Shaping a nanobody to a cystatin-B-like protein

A phenylalanine in a short loop between two strands is the landmark of this site on a cystatin-B-like protein from Polypteridae. Beside the strands runs a helix of mixed charged and nonpolar residues. The binder is a nanobody with three binding loops, CDR1 to CDR3. All structures and binding effects here are computed estimates that await experimental confirmation.

Target: MAEVHGGWTAIKPADSNVKAICKEVRPDVEKRVGKSFEEFTPLQYTSLQKKGIDYWIKVHVGGEDSLHMKAHHSFGTFGEGTKIIIVDAKKSADELVPK

Starting nanobody: QVQLVESGGGLVQAGDSLRLSCAASGRTDNFLAAGWFRQALGKEREFVAVIFWISGRTYYTDSVKGRFTISRDNAKNTVYLQMNSLKPEDTAVYYCARGTSLRGKRYTRADKYDYWGQGTQVTVSS

Co-folded model of the target and the binder:
């Protein structure tokens, strides 16, 4: 499994936390891109600890199409939250490279 | 459809320990938080503890800090409340809860949580 530069973890298959993040942010992603997806399946991710957690996630959206998304999970005095930072349209064959 | 079942309540003496369990079953959603609340006779339901899935962070109401520990076992879809050094004022029905959204509401509020158990009685005698 390849390690990624800049303190990001090795790329991992989507786990229950990343699946929960994707469920939480899906409406925001769909609003941002202006369409509803029939499929929204997280495949892989990497993360970076930085006053919270940055996630870079590959999400399959049907056929040979995927999204590469950056989400930031923050911790506050009254709870936690996740915001979408970047949404890039990609092909499923494209390698997940955090930015 | 999610169903939460608490277990582990009972009658104990002051100073004793007790561990509550909250097993989730059915068609589980992706949870983002789990909480414990309690309701003493004649009082409103109050926040006890929360654990967040993503961060692993835990938070407690002041009266239980240092005595109670919330934890989870992902493989069993179970959340626990370890209660040490129990006091008579801990007597209450304890409810577990699960939240599927982190939006908008403070974790100490009951309406933050989408699913609730039926409650388990904990009685602490002098």
């Amino acid at each position: 499994m390849a390690e990624v530069h800049g303190g990001w973890t090795a790329i991992k298959p989507a786990d229950s936390n990343v699946k929960a993040i994707c469920k939480e942010v899906r409406p925001d992603v769909e609003k941002r891109v202006g369409k509803s997806f029939e499929e929204f399946t997280p495949l892989q991710y990497t993360s970076l600890q930085k006053k919270g957690i940055d996630y870079w996630i590959k999400v399959h959206v049907g056929g040979e199409d995927s999204l590469h998304m950056k989400a930031h999970h923050s911790f506050g005095t009254f709870g936690e939250g996740t915001k979408i930072i970047i949404v890039d349209a990609k092909k499923s064959a494209d390698e997940l490279v955090p930015k | 459809q999610v169903q939460l079942v608490e277990s582990g309540g009972g009658l104990v003496q002051a100073g004793d320990s007790l561990r509550l369990s909250c097993a989730a079953s059915g068609r589980t959603d992706n949870f983002l938080a789990a909480g414990w609340f309690r309701q003493a006779l004649g009082k409103e339901r109050e926040f006890v503890a929360v654990i967040f899935w993503i961060s692993g962070r835990t938070y407690y109401t002041d009266s239980v800090k240092g005595r109670f520990t919330i934890s989870r076992d992902n493989a069993k879809n179970t959340v626990y409340l370890q209660m040490n050094s129990l006091k008579p004022e801990d007597t209450a029905v304890y409810y577990c809860a699960r939240g599927t959204s982190l939006r908008g509401k403070r974790y100490t509020r009951a309406d933050k949580y989408d699913y609730w158990g039926q409650g388990t009685q904990v009685t602490v005698s002098s």

Numbering is sequential along each chain and follows no antibody scheme. Every replacement is made in the binder, on the running best.

The opening round models Thr100 to Val in CDR3, and it appears to enhance binding greatly. Threonine only grazes target Glu24, whereas valine packs against Ala20, Lys23 and Glu24 on the helix. Trading a hydroxyl for a methyl probably suits the alanine and the carbon stems of its charged neighbors. Binder Leu102 loses its contacts, but Tyr59 gains a hydrogen bond to the backbone of target Gly79. Valine is carried forward.

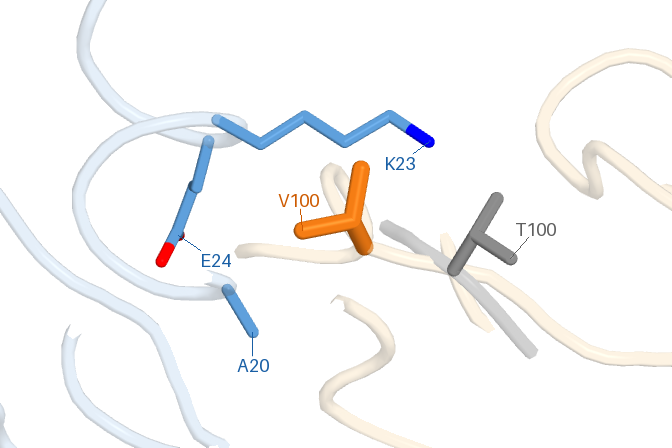
Thr100 to Val beside target Ala20, Lys23 and Glu24, with the old side chain gray, the new one orange and target residues blue. In every panel, a dashed line is a polar contact in that particular model; the text follows the consensus of the predictions, so the two can differ.

With Asn30 to Gly in CDR1 and Trp53 to Phe in CDR2, the binder likely ranks above the running best. Asparagine merely brushes the target helix, while glycine hydrogen-bonds through its backbone to target Ser16, and binder Asp29 gains a salt bridge to target Lys19. Glycine's flexibility may let the loop settle closer. Either ring at 53 hardly meets target Asn17. Both replacements stay, their separate contributions unknown.

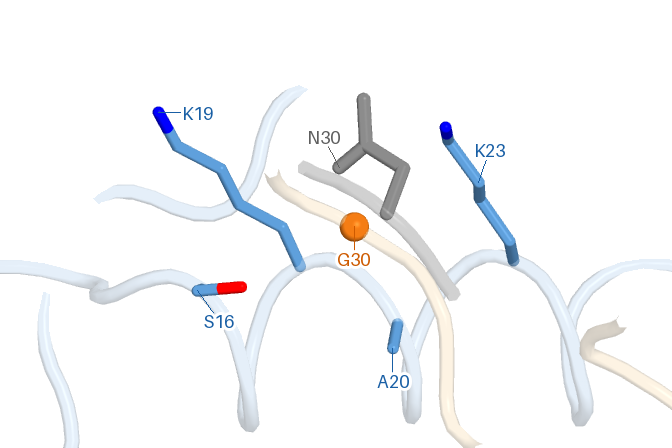
Asn30 to Gly near target Ser16, Lys19, Ala20 and Lys23.

For Leu32 to Met in CDR1 with Arg103 to Met in CDR3, the prediction is improved binding. Leucine contacts target Ala20 and Glu24; the longer, flexible methionine adds Ile21 and His73, spanning helix and strand. Position 103 gives up salt bridges to target Glu24 and Asp28 and instead lies against Gly81, Thr82 and Lys83. Exposed salt bridges compete with water, so packing may be worth more here. The pair is kept.

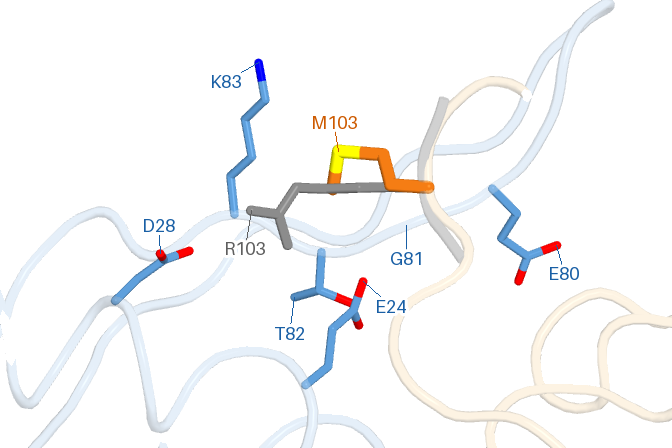
Arg103 to Met among target Glu24, Asp28, Glu80, Gly81, Thr82 and Lys83.

With Gly30 to His, predicted binding weakens. Histidine packs on target Lys19 and Lys23 and hydrogen-bonds to the latter, but the backbone bond to Ser16 disappears. The close approach of glycine seems more valuable, so it stays.

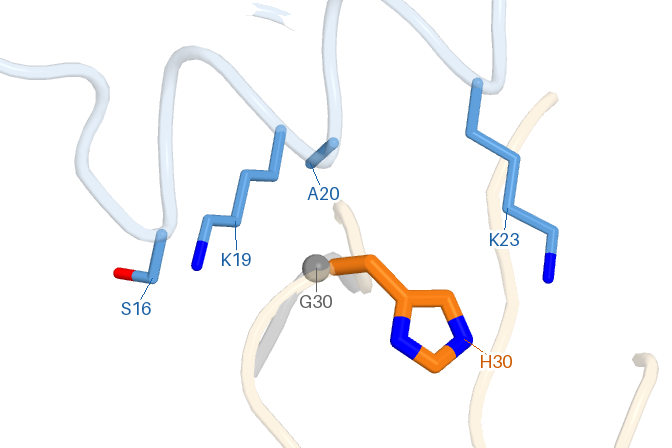
Gly30 to His near target Ser16, Lys19, Ala20 and Lys23.

Phe52 to Asn and Ile54 to Asn, both in CDR2, presumably make the binder far inferior to the running best. Phenylalanine rests on target Glu80, and isoleucine on Asn17, Ile21 and His73. The variant has no reliable docking position, plausibly because polar amides cannot replace this nonpolar packing. Neither is kept.

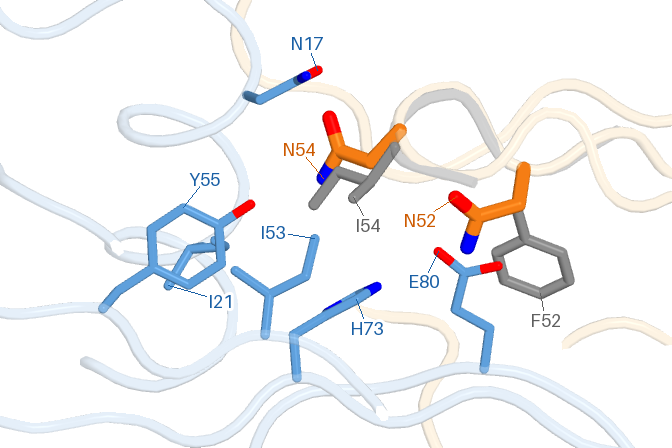
Phe52 to Asn and Ile54 to Asn, laid onto the earlier design's pose, with target Asn17, Ile21, His73 and Glu80 among the residues drawn.

Next the model takes Ser55 to Leu with Arg57 to Phe in CDR2, and the pair appears to impair binding. Both original residues touch target Phe75. Leucine extends to target Ile53, His73 and Ser74, and phenylalanine to Glu80. However, serine's side-chain hydrogen bond to Glu80 goes, as does binder Tyr59's bond to target Gly79. Wider contact need not mean a better fit, and the pair is dropped.

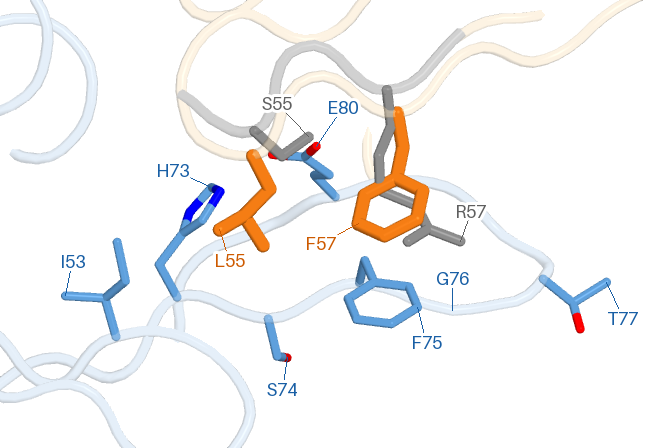
Ser55 to Leu and Arg57 to Phe by target Ile53, His73, Phe75, Glu80 and their neighbors.

With Phe52 to Asp, the binder likely ranks far below the running best. No dependable pose emerges. A negative charge replaces the ring that lies on target Glu80, so lost packing and repulsion are both plausible causes. Phenylalanine stays.

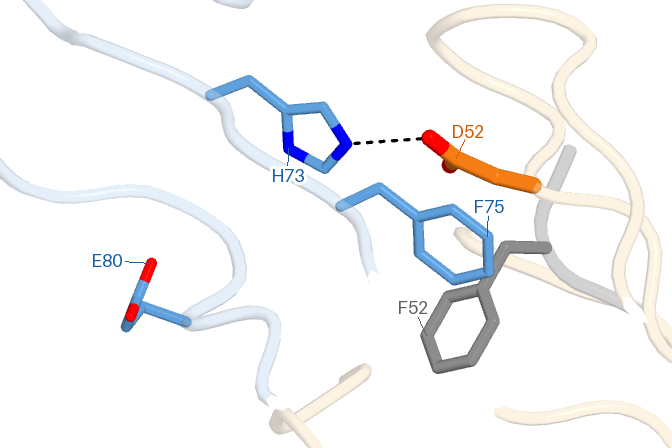
Phe52 to Asp near target His73, Phe75 and Glu80.

For Asp29 to Phe in CDR1 with Gly104 to Leu in CDR3, the call is much weaker predicted binding. Phenylalanine touches target Lys19 but cannot keep the salt bridge, and binder Gly30 loses its bond to target Ser16. Glycine 104 skims the target's Phe78 and Gly79, whereas leucine presses on Gly79 and Glu80, perhaps crowding them. Either change could be responsible, and both are discarded.

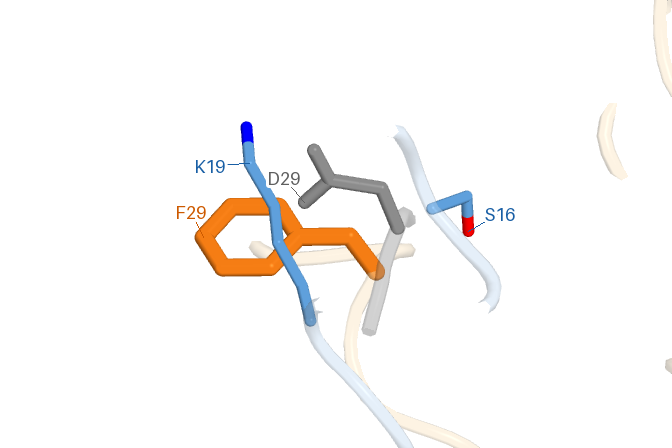
Asp29 to Phe beside target Ser16 and Lys19.

With Ser55 to Ile, computed binding holds steady. Isoleucine keeps the backbone hydrogen bond to target Glu80, loses the side-chain one, and adds packing on His73 and Ser74. Binder Tyr59 again lets go of target Gly79. Gains and losses seem to cancel, and serine remains.

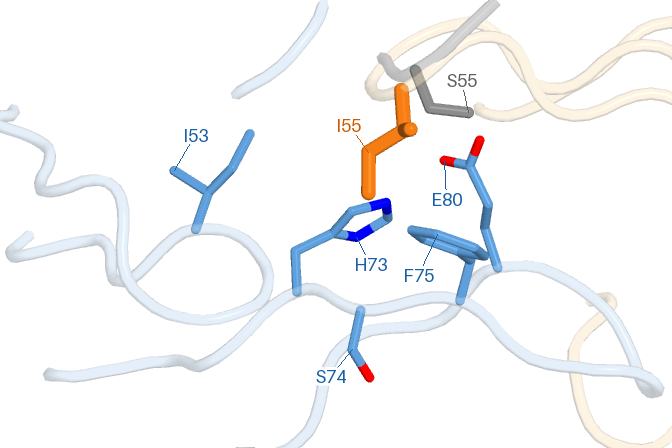
Ser55 to Ile among target Ile53, His73, Ser74, Phe75 and Glu80.

Phe52 to Tyr with Tyr107 to Met in CDR3 presumably leaves the binder far behind the running best. The ring at 52 still meets target Glu80, but methionine loses Tyr107's contact with target Gly79, and binder Met32 slips off target Ile21 and His73. A flat ring may cover glycine better than a flexible chain, though the added hydroxyl at 52 could also matter. Neither is retained.

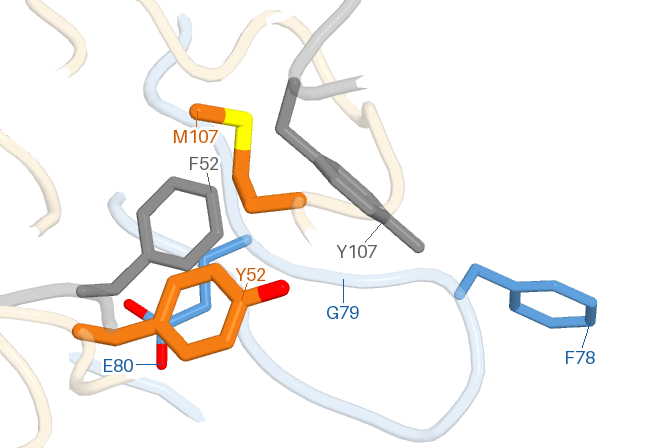
Phe52 to Tyr and Tyr107 to Met near target Phe78, Gly79 and Glu80.

Modeled next are Ser55 to Arg and, in CDR3, Lys105 to Leu, which appear to impair binding severely. Arginine packs on target Ile53, Phe75 and Glu80, yet forms no salt bridge and forfeits serine's hydrogen bonds. Leucine leans on target Phe78, which lysine only grazes. The lost bonds, including the backbone one that isoleucine preserves, are a possible cause. The pair is set aside.

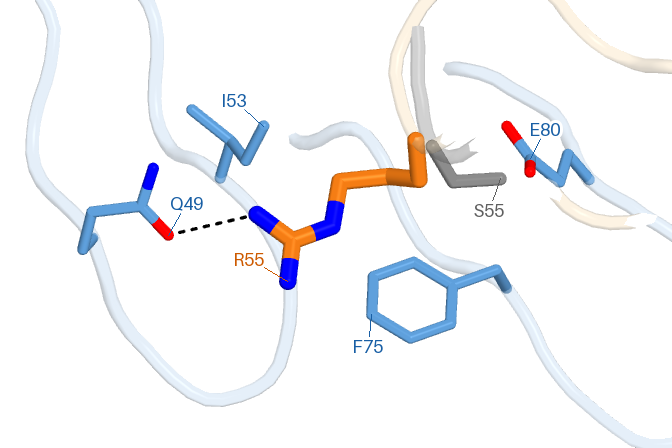
Ser55 to Arg near target Gln49, Ile53, Phe75 and Glu80.

With Lys105 to Arg, the binder likely ranks alongside the running best. Both long, positive side chains scarcely reach target Phe78, so the interface changes little. Lysine stays.

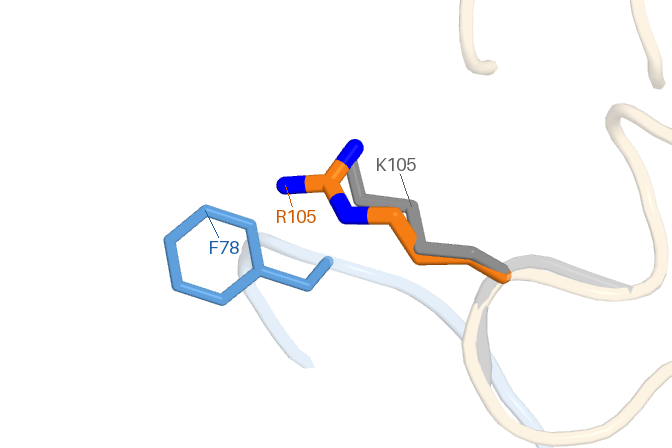
Lys105 to Arg beside target Phe78.

For Phe53 to Arg, the prediction is weakened binding. Arginine packs on target Ser16 and Asn17, where phenylalanine makes little contact, but binder Gly30 and Tyr59 lose their hydrogen bonds to the target. The long side chain may nudge the loops out of place, and it is not kept.

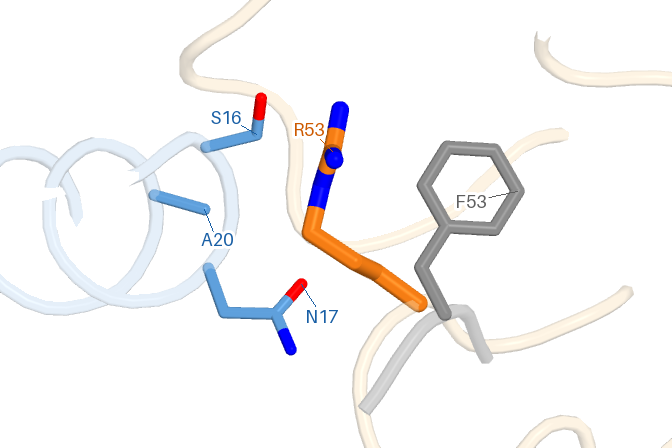
Phe53 to Arg near target Ser16, Asn17 and Ala20.

With Gly104 to Pro, predicted binding weakens sharply. Proline gains packing on target Phe78, while binder Ser55 loses its backbone bond to target Glu80 and Tyr59 its bond to Gly79. This turn may need glycine's small size or backbone freedom, which would also fit the earlier leucine result. Glycine remains.

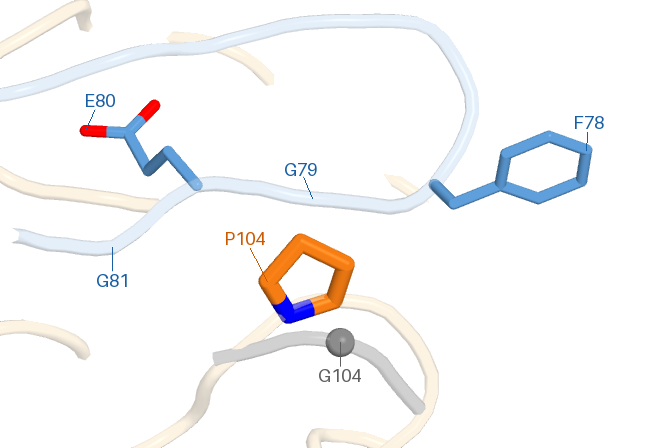
Gly104 to Pro by target Phe78, Gly79, Glu80 and Gly81.

Ile54 to Arg presumably makes the binder far inferior to the running best. The model cannot place it with confidence. Isoleucine's seat among target Asn17, Ile21 and His73 probably suits a compact nonpolar group and not a long charged one. Isoleucine stays.

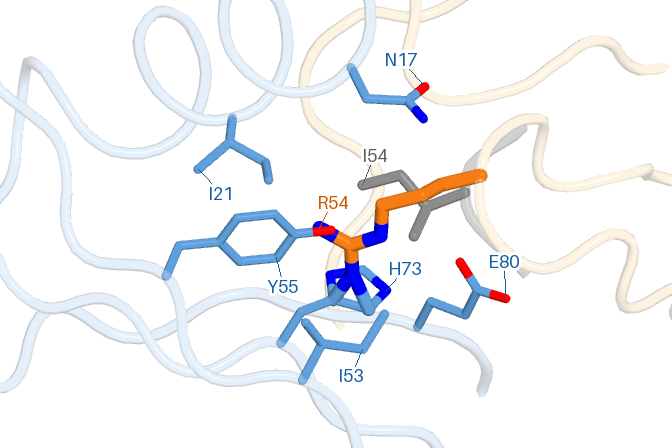
Ile54 to Arg with target Asn17, Ile21, Ile53, Tyr55, His73 and Glu80.

Another round models Ile54 to Thr with Gly104 to Glu, and the pair appears to impair binding greatly. Again the pose is uncertain, so new contacts cannot be read. Threonine offers target Ile21 less nonpolar surface, and glutamate brings bulk and negative charge near target Glu80. Either could explain the result, and neither is kept.

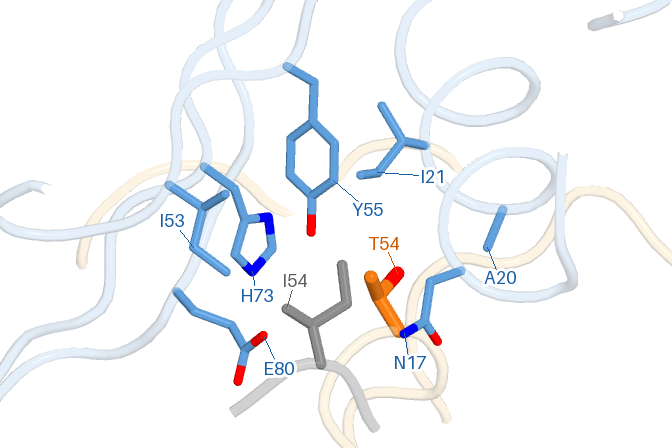
Ile54 to Thr with target Asn17, Ala20, Ile21, His73 and nearby residues.

The overall best design carries Gly30, Met32, Phe53, Val100 and Met103. It is predicted to bind far better than the start, with a confidently modeled interface.

Final nanobody: QVQLVESGGGLVQAGDSLRLSCAASGRTDGFMAAGWFRQALGKEREFVAVIFFISGRTYYTDSVKGRFTISRDNAKNTVYLQMNSLKPEDTAVYYCARGVSLMGKRYTRADKYDYWGQGTQVTVSS

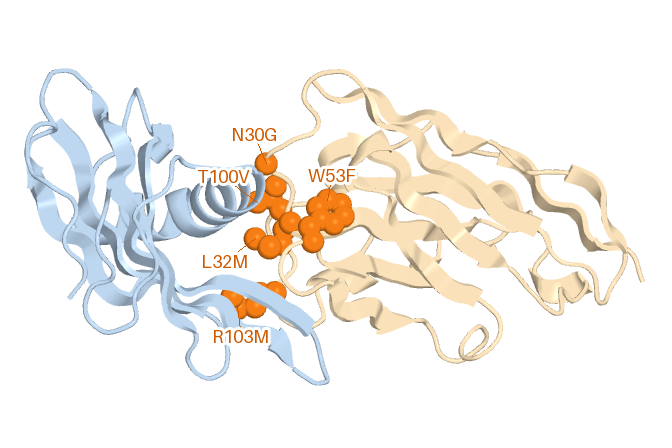
The final complex, with the target pale blue, the binder pale orange and side chains that differ from the start as orange spheres.

The predictions favor nonpolar packing along the target helix and neighboring strands. Binder position 100 prefers valine against target Lys23 and Glu24, and 54 prefers isoleucine by target Ile21 and His73. Position 52 favors phenylalanine on target Glu80. Methionines at 32 and 103 extend the packing, though they are supported only as a pair.

Around this core, the models favor glycine at binder positions 30 and 104, with Asp29 paired to target Lys19, Ser55 bonded to target Glu80, and Tyr59 and Tyr107 meeting target Gly79. Position 55 tolerates isoleucine, and 105 accepts lysine or arginine. The predictions argue against polar or charged side chains at 52 and 54, arginine at 53, and added bulk at the glycines. Reaching for target Phe78 brings no predicted gain in these rounds, and extra contact often fails to pay when existing hydrogen bonds are lost.